Tuning a helical minibinder against a resolvase-like protein

A protein surface that mixes exposed aromatic rings with small polar groups and charges of both signs poses an awkward chemical problem: a binder has to cover the greasy parts without burying a charge or hydrogen-bonding group that has no partner. That was the problem presented by this target, a resolvase-like protein from Streptomycetaceae, possibly just one domain of it.

Target sequence: MPKNSTAIYLRCYPEDRWEMMSHRHALEGLADRCGLARPILYLDNGTRSTERAPRLEHLLADIAAGWVDTVLIPGTWVFALCPAAARTTAARIRTTGAHLIEMTSPRATLQAA

Starting binder, a 63-residue miniprotein: MLKKLLKHQAKKVKKAKKKAKKGKESKKLYRRQRIFLKNFLRDSAEKISDDEKLIEELEKVLD

All structures and effects of sequence changes were inferred by computation, and none was measured. A script chose the substitutions, and each trial was compared with the parent, meaning the best design up to then. Substituted residues are always the binder's, and the residues they touched are the target's.

Trial 1 was L5M+F40M, putting flexible methionines into the first and second helices. The starting design had no reliable docking position, so Leu5 and Phe40 had no assignable contacts. In this variant, predicted recognition of the target was poorer. It remained undocked, leaving no contacts to explain the drop.

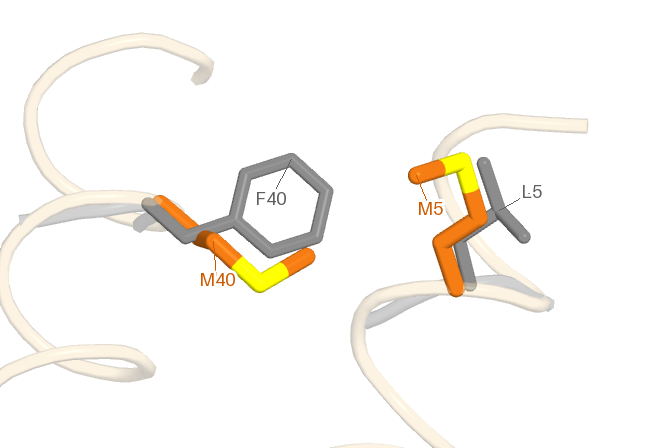
L5M+F40M, with no target residue near enough to draw; in the close-ups, old side chains are gray, new ones orange and target residues blue. Only one of the repeated predictions is pictured each time, with dashes for its possible hydrogen bonds; a bond that most other predictions lack is treated as absent in the text.

Trial 2, K28F+E59K, replaced Lys28 in the second helix and Glu59 in the third, again with no known contacts. The variant was predicted to be affinity-enhancing and became the parent. The binder now adopted a defined pose, yet neither Phe28 nor Lys59 touched the target consistently, so direct contacts did not explain the gain.

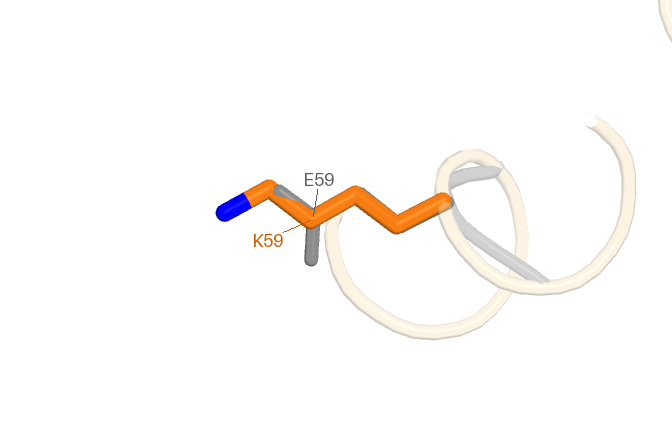
E59K, with no target residue close enough to show.

Trial 3 was R32M+F40H. Arg32 had rested on the target's Trp77, and Phe40 on Ser22, His25 and Ala26. For predicted binding, the pair was strongly detrimental, and the pose was lost. Methionine removed the polar tip at position 32, while histidine offered a smaller, more polar ring at 40; either could have been responsible.

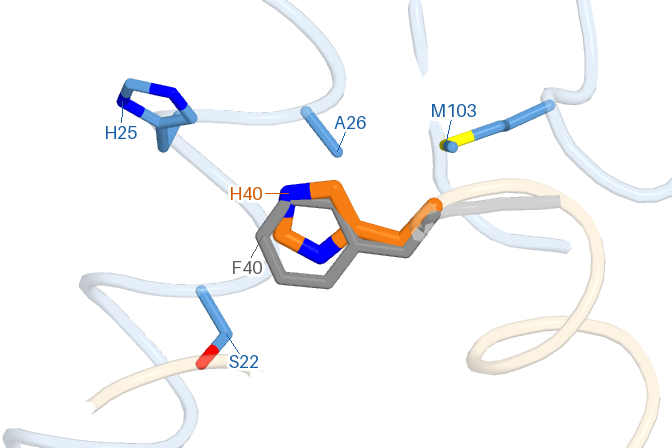
F40H beside the target's Ser22, His25, Ala26 and Met103.

Trial 4, L2E+Q9Y, changed the first helix, where Leu2 had grazed the target's His25 and Gln9 had packed and hydrogen-bonded against Ser22. On introducing both, what the model showed was much looser binding, with no dependable placement. A rigid tyrosine ring may have fitted poorly in glutamine's space, though the new charge at position 2 was also a suspect.

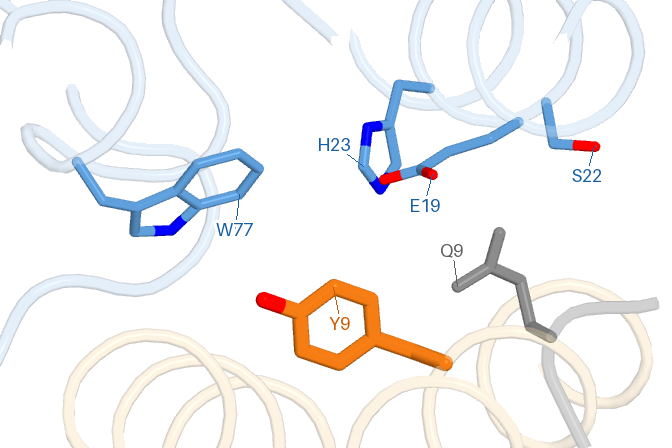
Q9Y with the target's Glu19, Ser22, His23 and Trp77.

Trial 5 was L5F+N39A. Leu5 had nestled among the target's Trp18, Met21, Ser22 and His25, with a backbone hydrogen bond involving Ser22, and Asn39 had hydrogen-bonded to the backbone of Met103. Relative to the parent, the pair greatly weakened the predicted association, and docking became uncertain. Phenylalanine may have crowded the leucine's niche, and alanine could not supply the side-chain hydrogen bond.

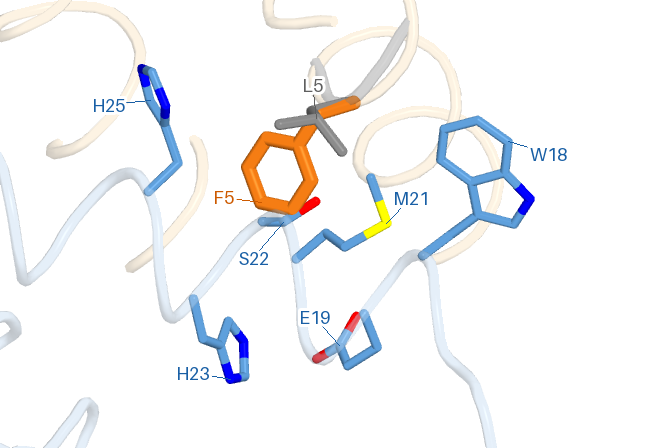
L5F among the target's Trp18, Met21, Ser22 and His25.

Trial 6, F36I+F40M, replaced two rings a helical turn apart. Phe36 had touched the target's Ser22, His23, Ala26, Pro74 and Met103, and Phe40 had covered Ser22, His25 and Ala26. At a glance, the prediction was that this hurt binding badly. No clear pose survived. Both replacements were hydrophobic, which suggested that ring shape or size mattered at one or both positions.

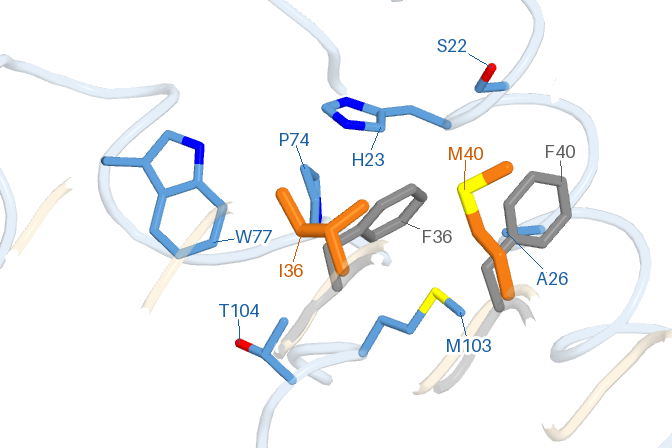
F36I+F40M near the target's Ser22, His23, Ala26, Pro74 and Met103.

Trial 7 was Q9K+F40R, placing positive charges where Gln9 had met the target's Ser22 and Phe40 had lain on Ser22, His25 and Ala26. Predicted recognition was far poorer in this variant, which failed to settle on the target. Burying a charge without an acidic partner is costly, a plausible problem at either site.

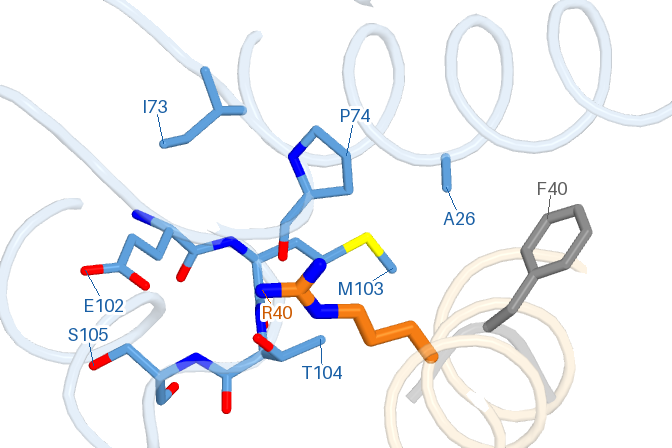
F40R with the target's Ala26, Pro74, Glu102 and Met103.

Trial 8, Q33Y+I35S, altered the second helix. Gln33 had made no lasting contact, while Ile35 had leaned on the target's Thr104. The variant came out as affinity-enhancing in the prediction and became the parent, retaining K28F+E59K. Tyr33 only brushed Glu19, and Ser35 only brushed Thr104. The binder also lost Lys12's packing on Glu19 and Asn39's hydrogen bond to Met103, so the contacts offered no obvious reason for the improvement.

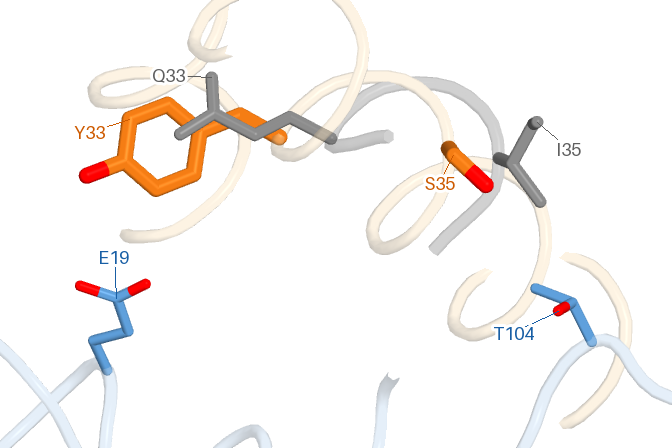
Q33Y+I35S with the target's Glu19 and Thr104.

Trial 9 was Q9Y+R32E. Gln9 had been packing on the target's Glu19 and Ser22 and hydrogen-bonding to the latter, and Arg32 on Trp77. For modelled binding, the combination was severely detrimental, leaving no credible pose. Tyrosine at 9 had now featured in another large loss, but the charge reversal at 32 could equally have caused this one.

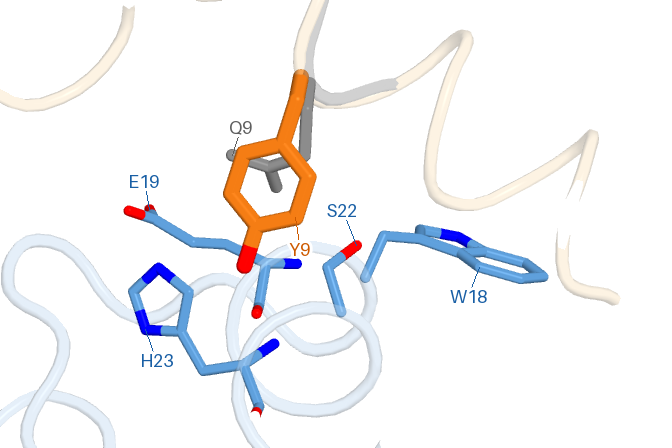
Q9Y beside the target's Trp18, Glu19, Ser22 and His23.

Trial 10 was R32L+N39Y, replacing Arg32 against the target's Trp77 and Asn39 against Met103. With these introduced, much looser binding was predicted, and the binder lost its placement. Leucine was shorter than arginine and had no polar end, while tyrosine may have been too large beside Met103.

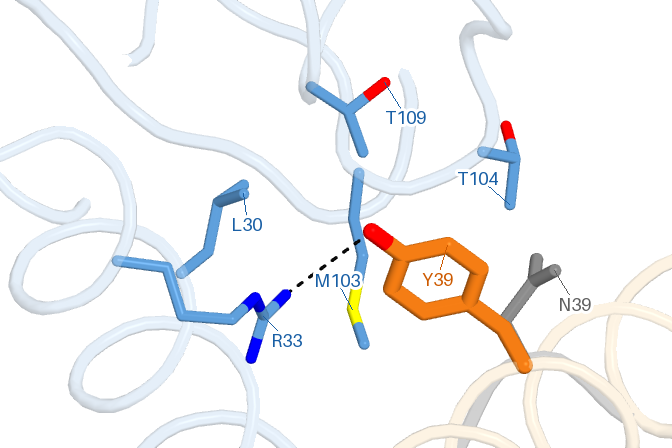
N39Y near the target's Arg33, Met103, Thr104 and Thr109.

Trial 11, R32A+F36V, shrank Arg32, which lay on the target's Trp77, and Phe36, which touched Ser22, His23, Ala26 and Met103. Compared with the parent, the computed association was much weaker, with no firm pose. Trimming both side chains probably left too little surface against the target.

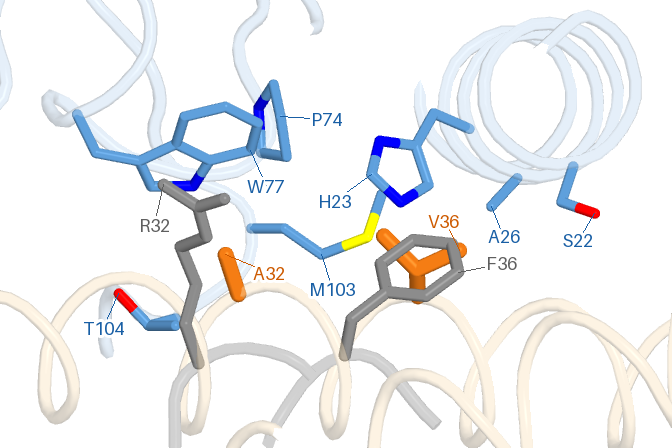
R32A+F36V with the target's Ser22, His23, Ala26, Trp77 and Met103.

Trial 12 was R32E+S44N. Arg32 had packed on the target's Trp77, whereas Ser44 had no persistent contact. The short verdict from the model was that this helped binding, and it became the parent. Glu32 still lay on Trp77, despite coming near the like-charged Glu102, and Asn44 skimmed His25. Elsewhere, the binder's Lys4 gained packing on Trp18, and Phe28 on Trp77 and Leu81. Gln9 lost its hydrogen bond to Ser22, Phe36 its packing on Ser22, and Asn39 its packing on Met103.

A small shift that covered the tryptophans better may have explained the gain, though neither substitution could be credited alone. Position 32 evidently did not need a positive charge, which made Q9Y the likelier culprit in trial 9.

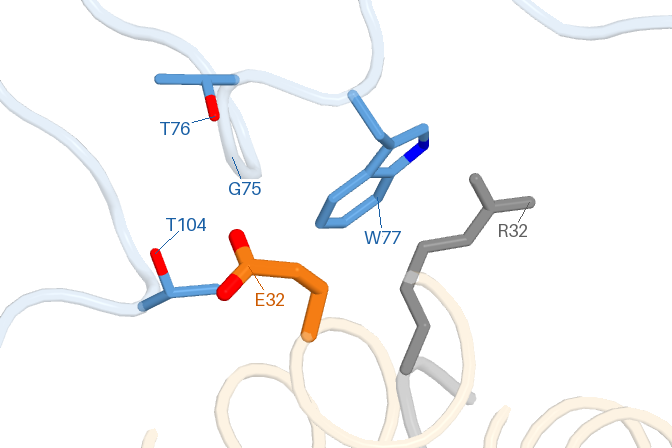
R32E beside the target's Gly75, Thr76, Trp77 and Thr104.

Trial 13 was L5M+N39L. Leu5 had sat among the target's Trp18, Met21, Ser22 and His25, and Asn39 had recovered its hydrogen bond to the Met103 backbone. Predicted recognition was essentially intact in this variant, and the parent was kept. Met5 packed on the same residues without the backbone hydrogen bond, and Leu39 traded its hydrogen bond for packing on Met103 and Thr104.

The binder's Met1 also reached Trp18, and Glu32 hydrogen-bonded to Thr104 and moved clear of Glu102. Against that, the binder's Arg42 approached the target's like-charged Arg33, and Asp43 stopped packing on that arginine. Gains and losses apparently cancelled.

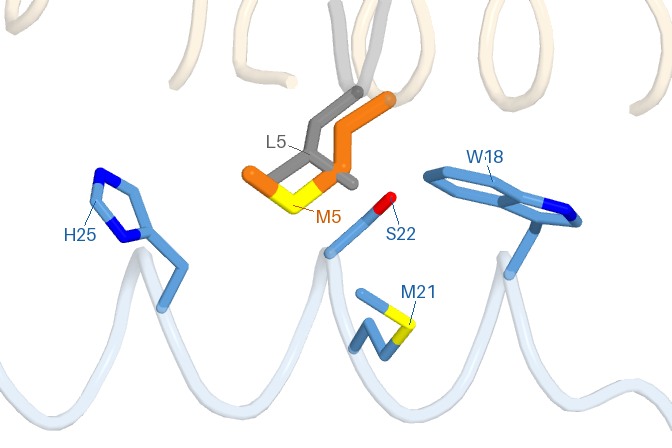
L5M among the target's Trp18, Met21, Ser22 and His25.

Trial 14, Q9Y+K60S, replaced Gln9, resting on the target's Ser22, and Lys60, which had no regular contact from the third helix. The model classed it as sharply affinity-lowering and found no convincing pose. With Lys60 off the interface, Tyr9 was the likelier cause. Since this parent's Gln9 had no hydrogen bond to lose, bulk seemed the better explanation.

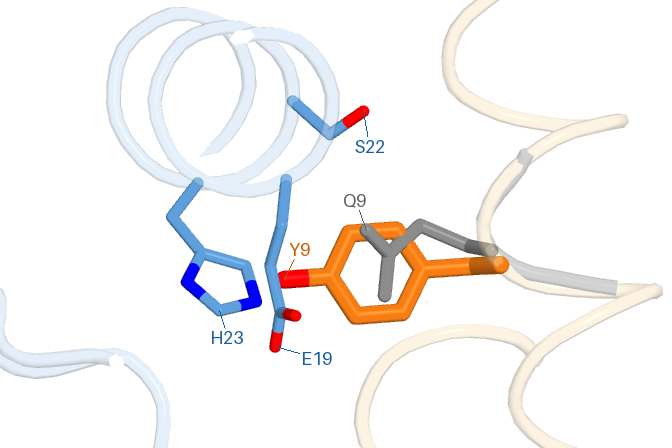
Q9Y near the target's Glu19, Ser22 and His23.

Trial 15 was Q9H+F40Y. Gln9 had touched the target's Ser22, and Phe40 had covered His25 and Ala26. For predicted binding, the pair was highly detrimental, and the docking dissolved. Even histidine's smaller ring may have been awkward at 9, or the added hydroxyl at 40 may have lacked room or a partner.

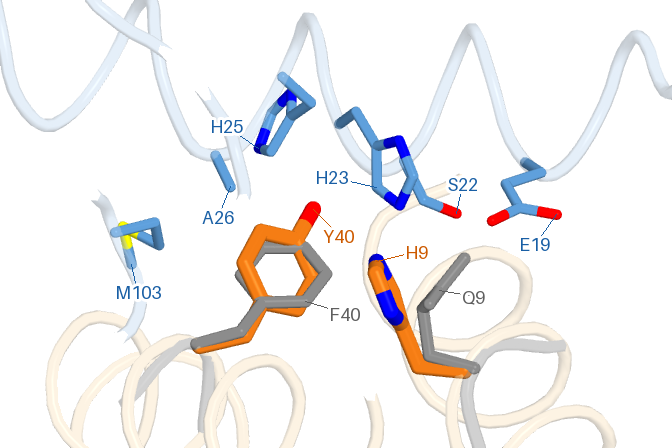
Q9H+F40Y with the target's Glu19, Ser22, His23, His25 and Ala26.

Trial 16, L5M+Q9Y, changed Leu5, in its niche of the target's Trp18, Met21, Ser22 and His25, and Gln9, on Ser22. Introducing these gave far looser modelled binding. The binder took a different pose, with Met5 on His23, Trp77 and Thr104, and Tyr9 packing on Trp77 and hydrogen-bonding to it and Glu19. Because L5M had been tolerated in trial 13, tyrosine probably forced the move, and its new hydrogen bonds did not make up for it.

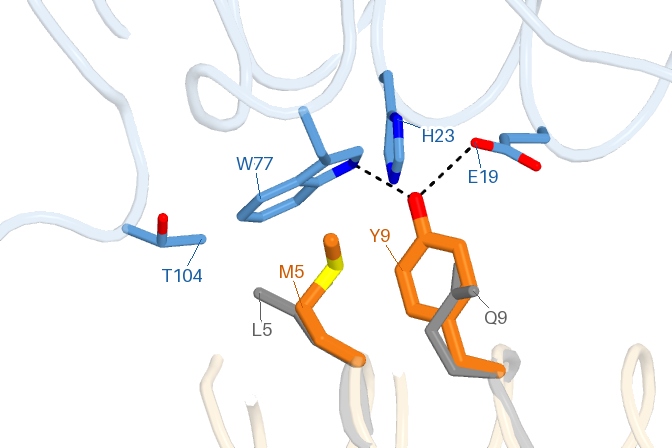
L5M+Q9Y with the target's Glu19, His23, Trp77 and Thr104.

Trial 17 was K4E+E32D. Lys4 had lain on the target's Trp18, and Glu32 on Trp77, close to Glu102. Relative to the parent, the predicted association weakened drastically, and no stable placement remained. Glu4 brought negative charge toward a region containing the target's Asp16 and Glu19, while Asp32 had one methylene fewer to lay on Trp77; either might have hurt.

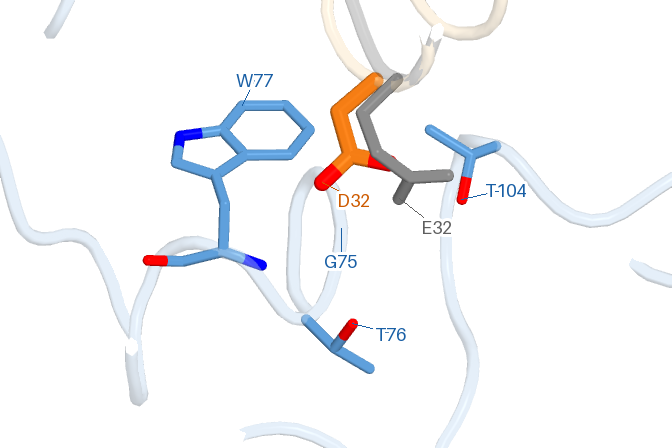
E32D beside the target's Gly75, Thr76, Trp77 and Thr104.

Trial 18 was L5Y+D43N. Leu5 had filled its usual niche beside the target's Trp18, and Asp43 had packed and formed a salt bridge with the target's Arg33. In brief, predicted binding suffered heavily, and the pose became indeterminate. Tyrosine may have overfilled the niche, as suspected for phenylalanine, and neutral asparagine could not keep the salt bridge.

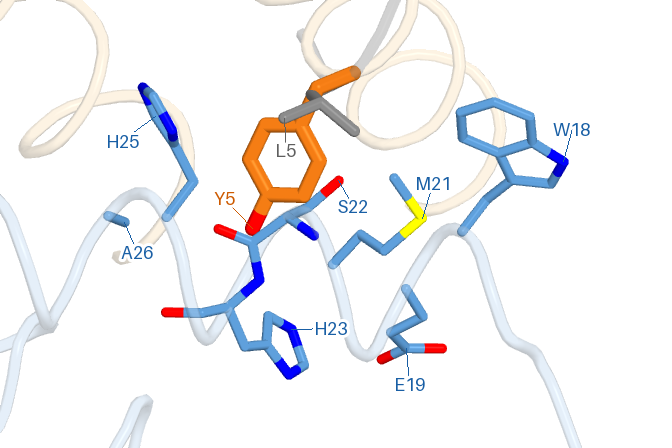
L5Y among the target's Trp18, Met21, Ser22 and His25.

The best design overall came from trial 12 and carried K28F+R32E+Q33Y+I35S+S44N+E59K. It had a confidently modelled interface and was predicted to bind far better than the start.

Final sequence: MLKKLLKHQAKKVKKAKKKAKKGKESKFLYREYRSFLKNFLRDNAEKISDDEKLIEELKKVLD

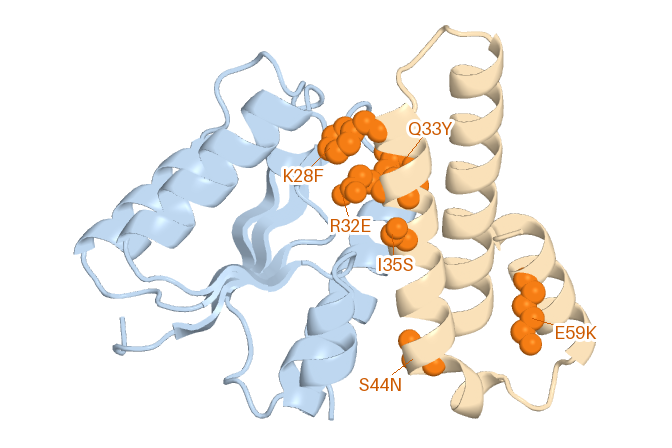
The final complex, with the target pale blue, the binder pale orange and side chains changed from the start as orange spheres.

Because substitutions came in pairs, the lessons for single positions remain inferences. On the binder's first helix, the predictions favored leucine or methionine at 5, for the niche lined by the target's Trp18, Met21, Ser22 and His25, and glutamine at 9, against Ser22. Around them, Lys4 and His8 covered Trp18, His8 hydrogen-bonded to Asp16, and Lys12 formed salt bridges with Asp16 and Glu19.

On the second helix, they favored surrounding the target's Trp77 with the binder's Phe28, Leu29, Tyr33, Phe36 and a long polar side chain at 32, either glutamate or arginine. Phenylalanine was preferred at 36, against His23, Ala26, Pro74 and Met103, and at 40, against His25 and Ala26. Asparagine or leucine suited position 39 beside Met103, and Asp43 supplied the countercharge for the target's Arg33.

The predictions argued against rings at 5 or 9, especially tyrosine at 9, short or purely hydrophobic side chains at 32, any tested replacement of Phe36 or Phe40, and giving up Lys4 or Asp43.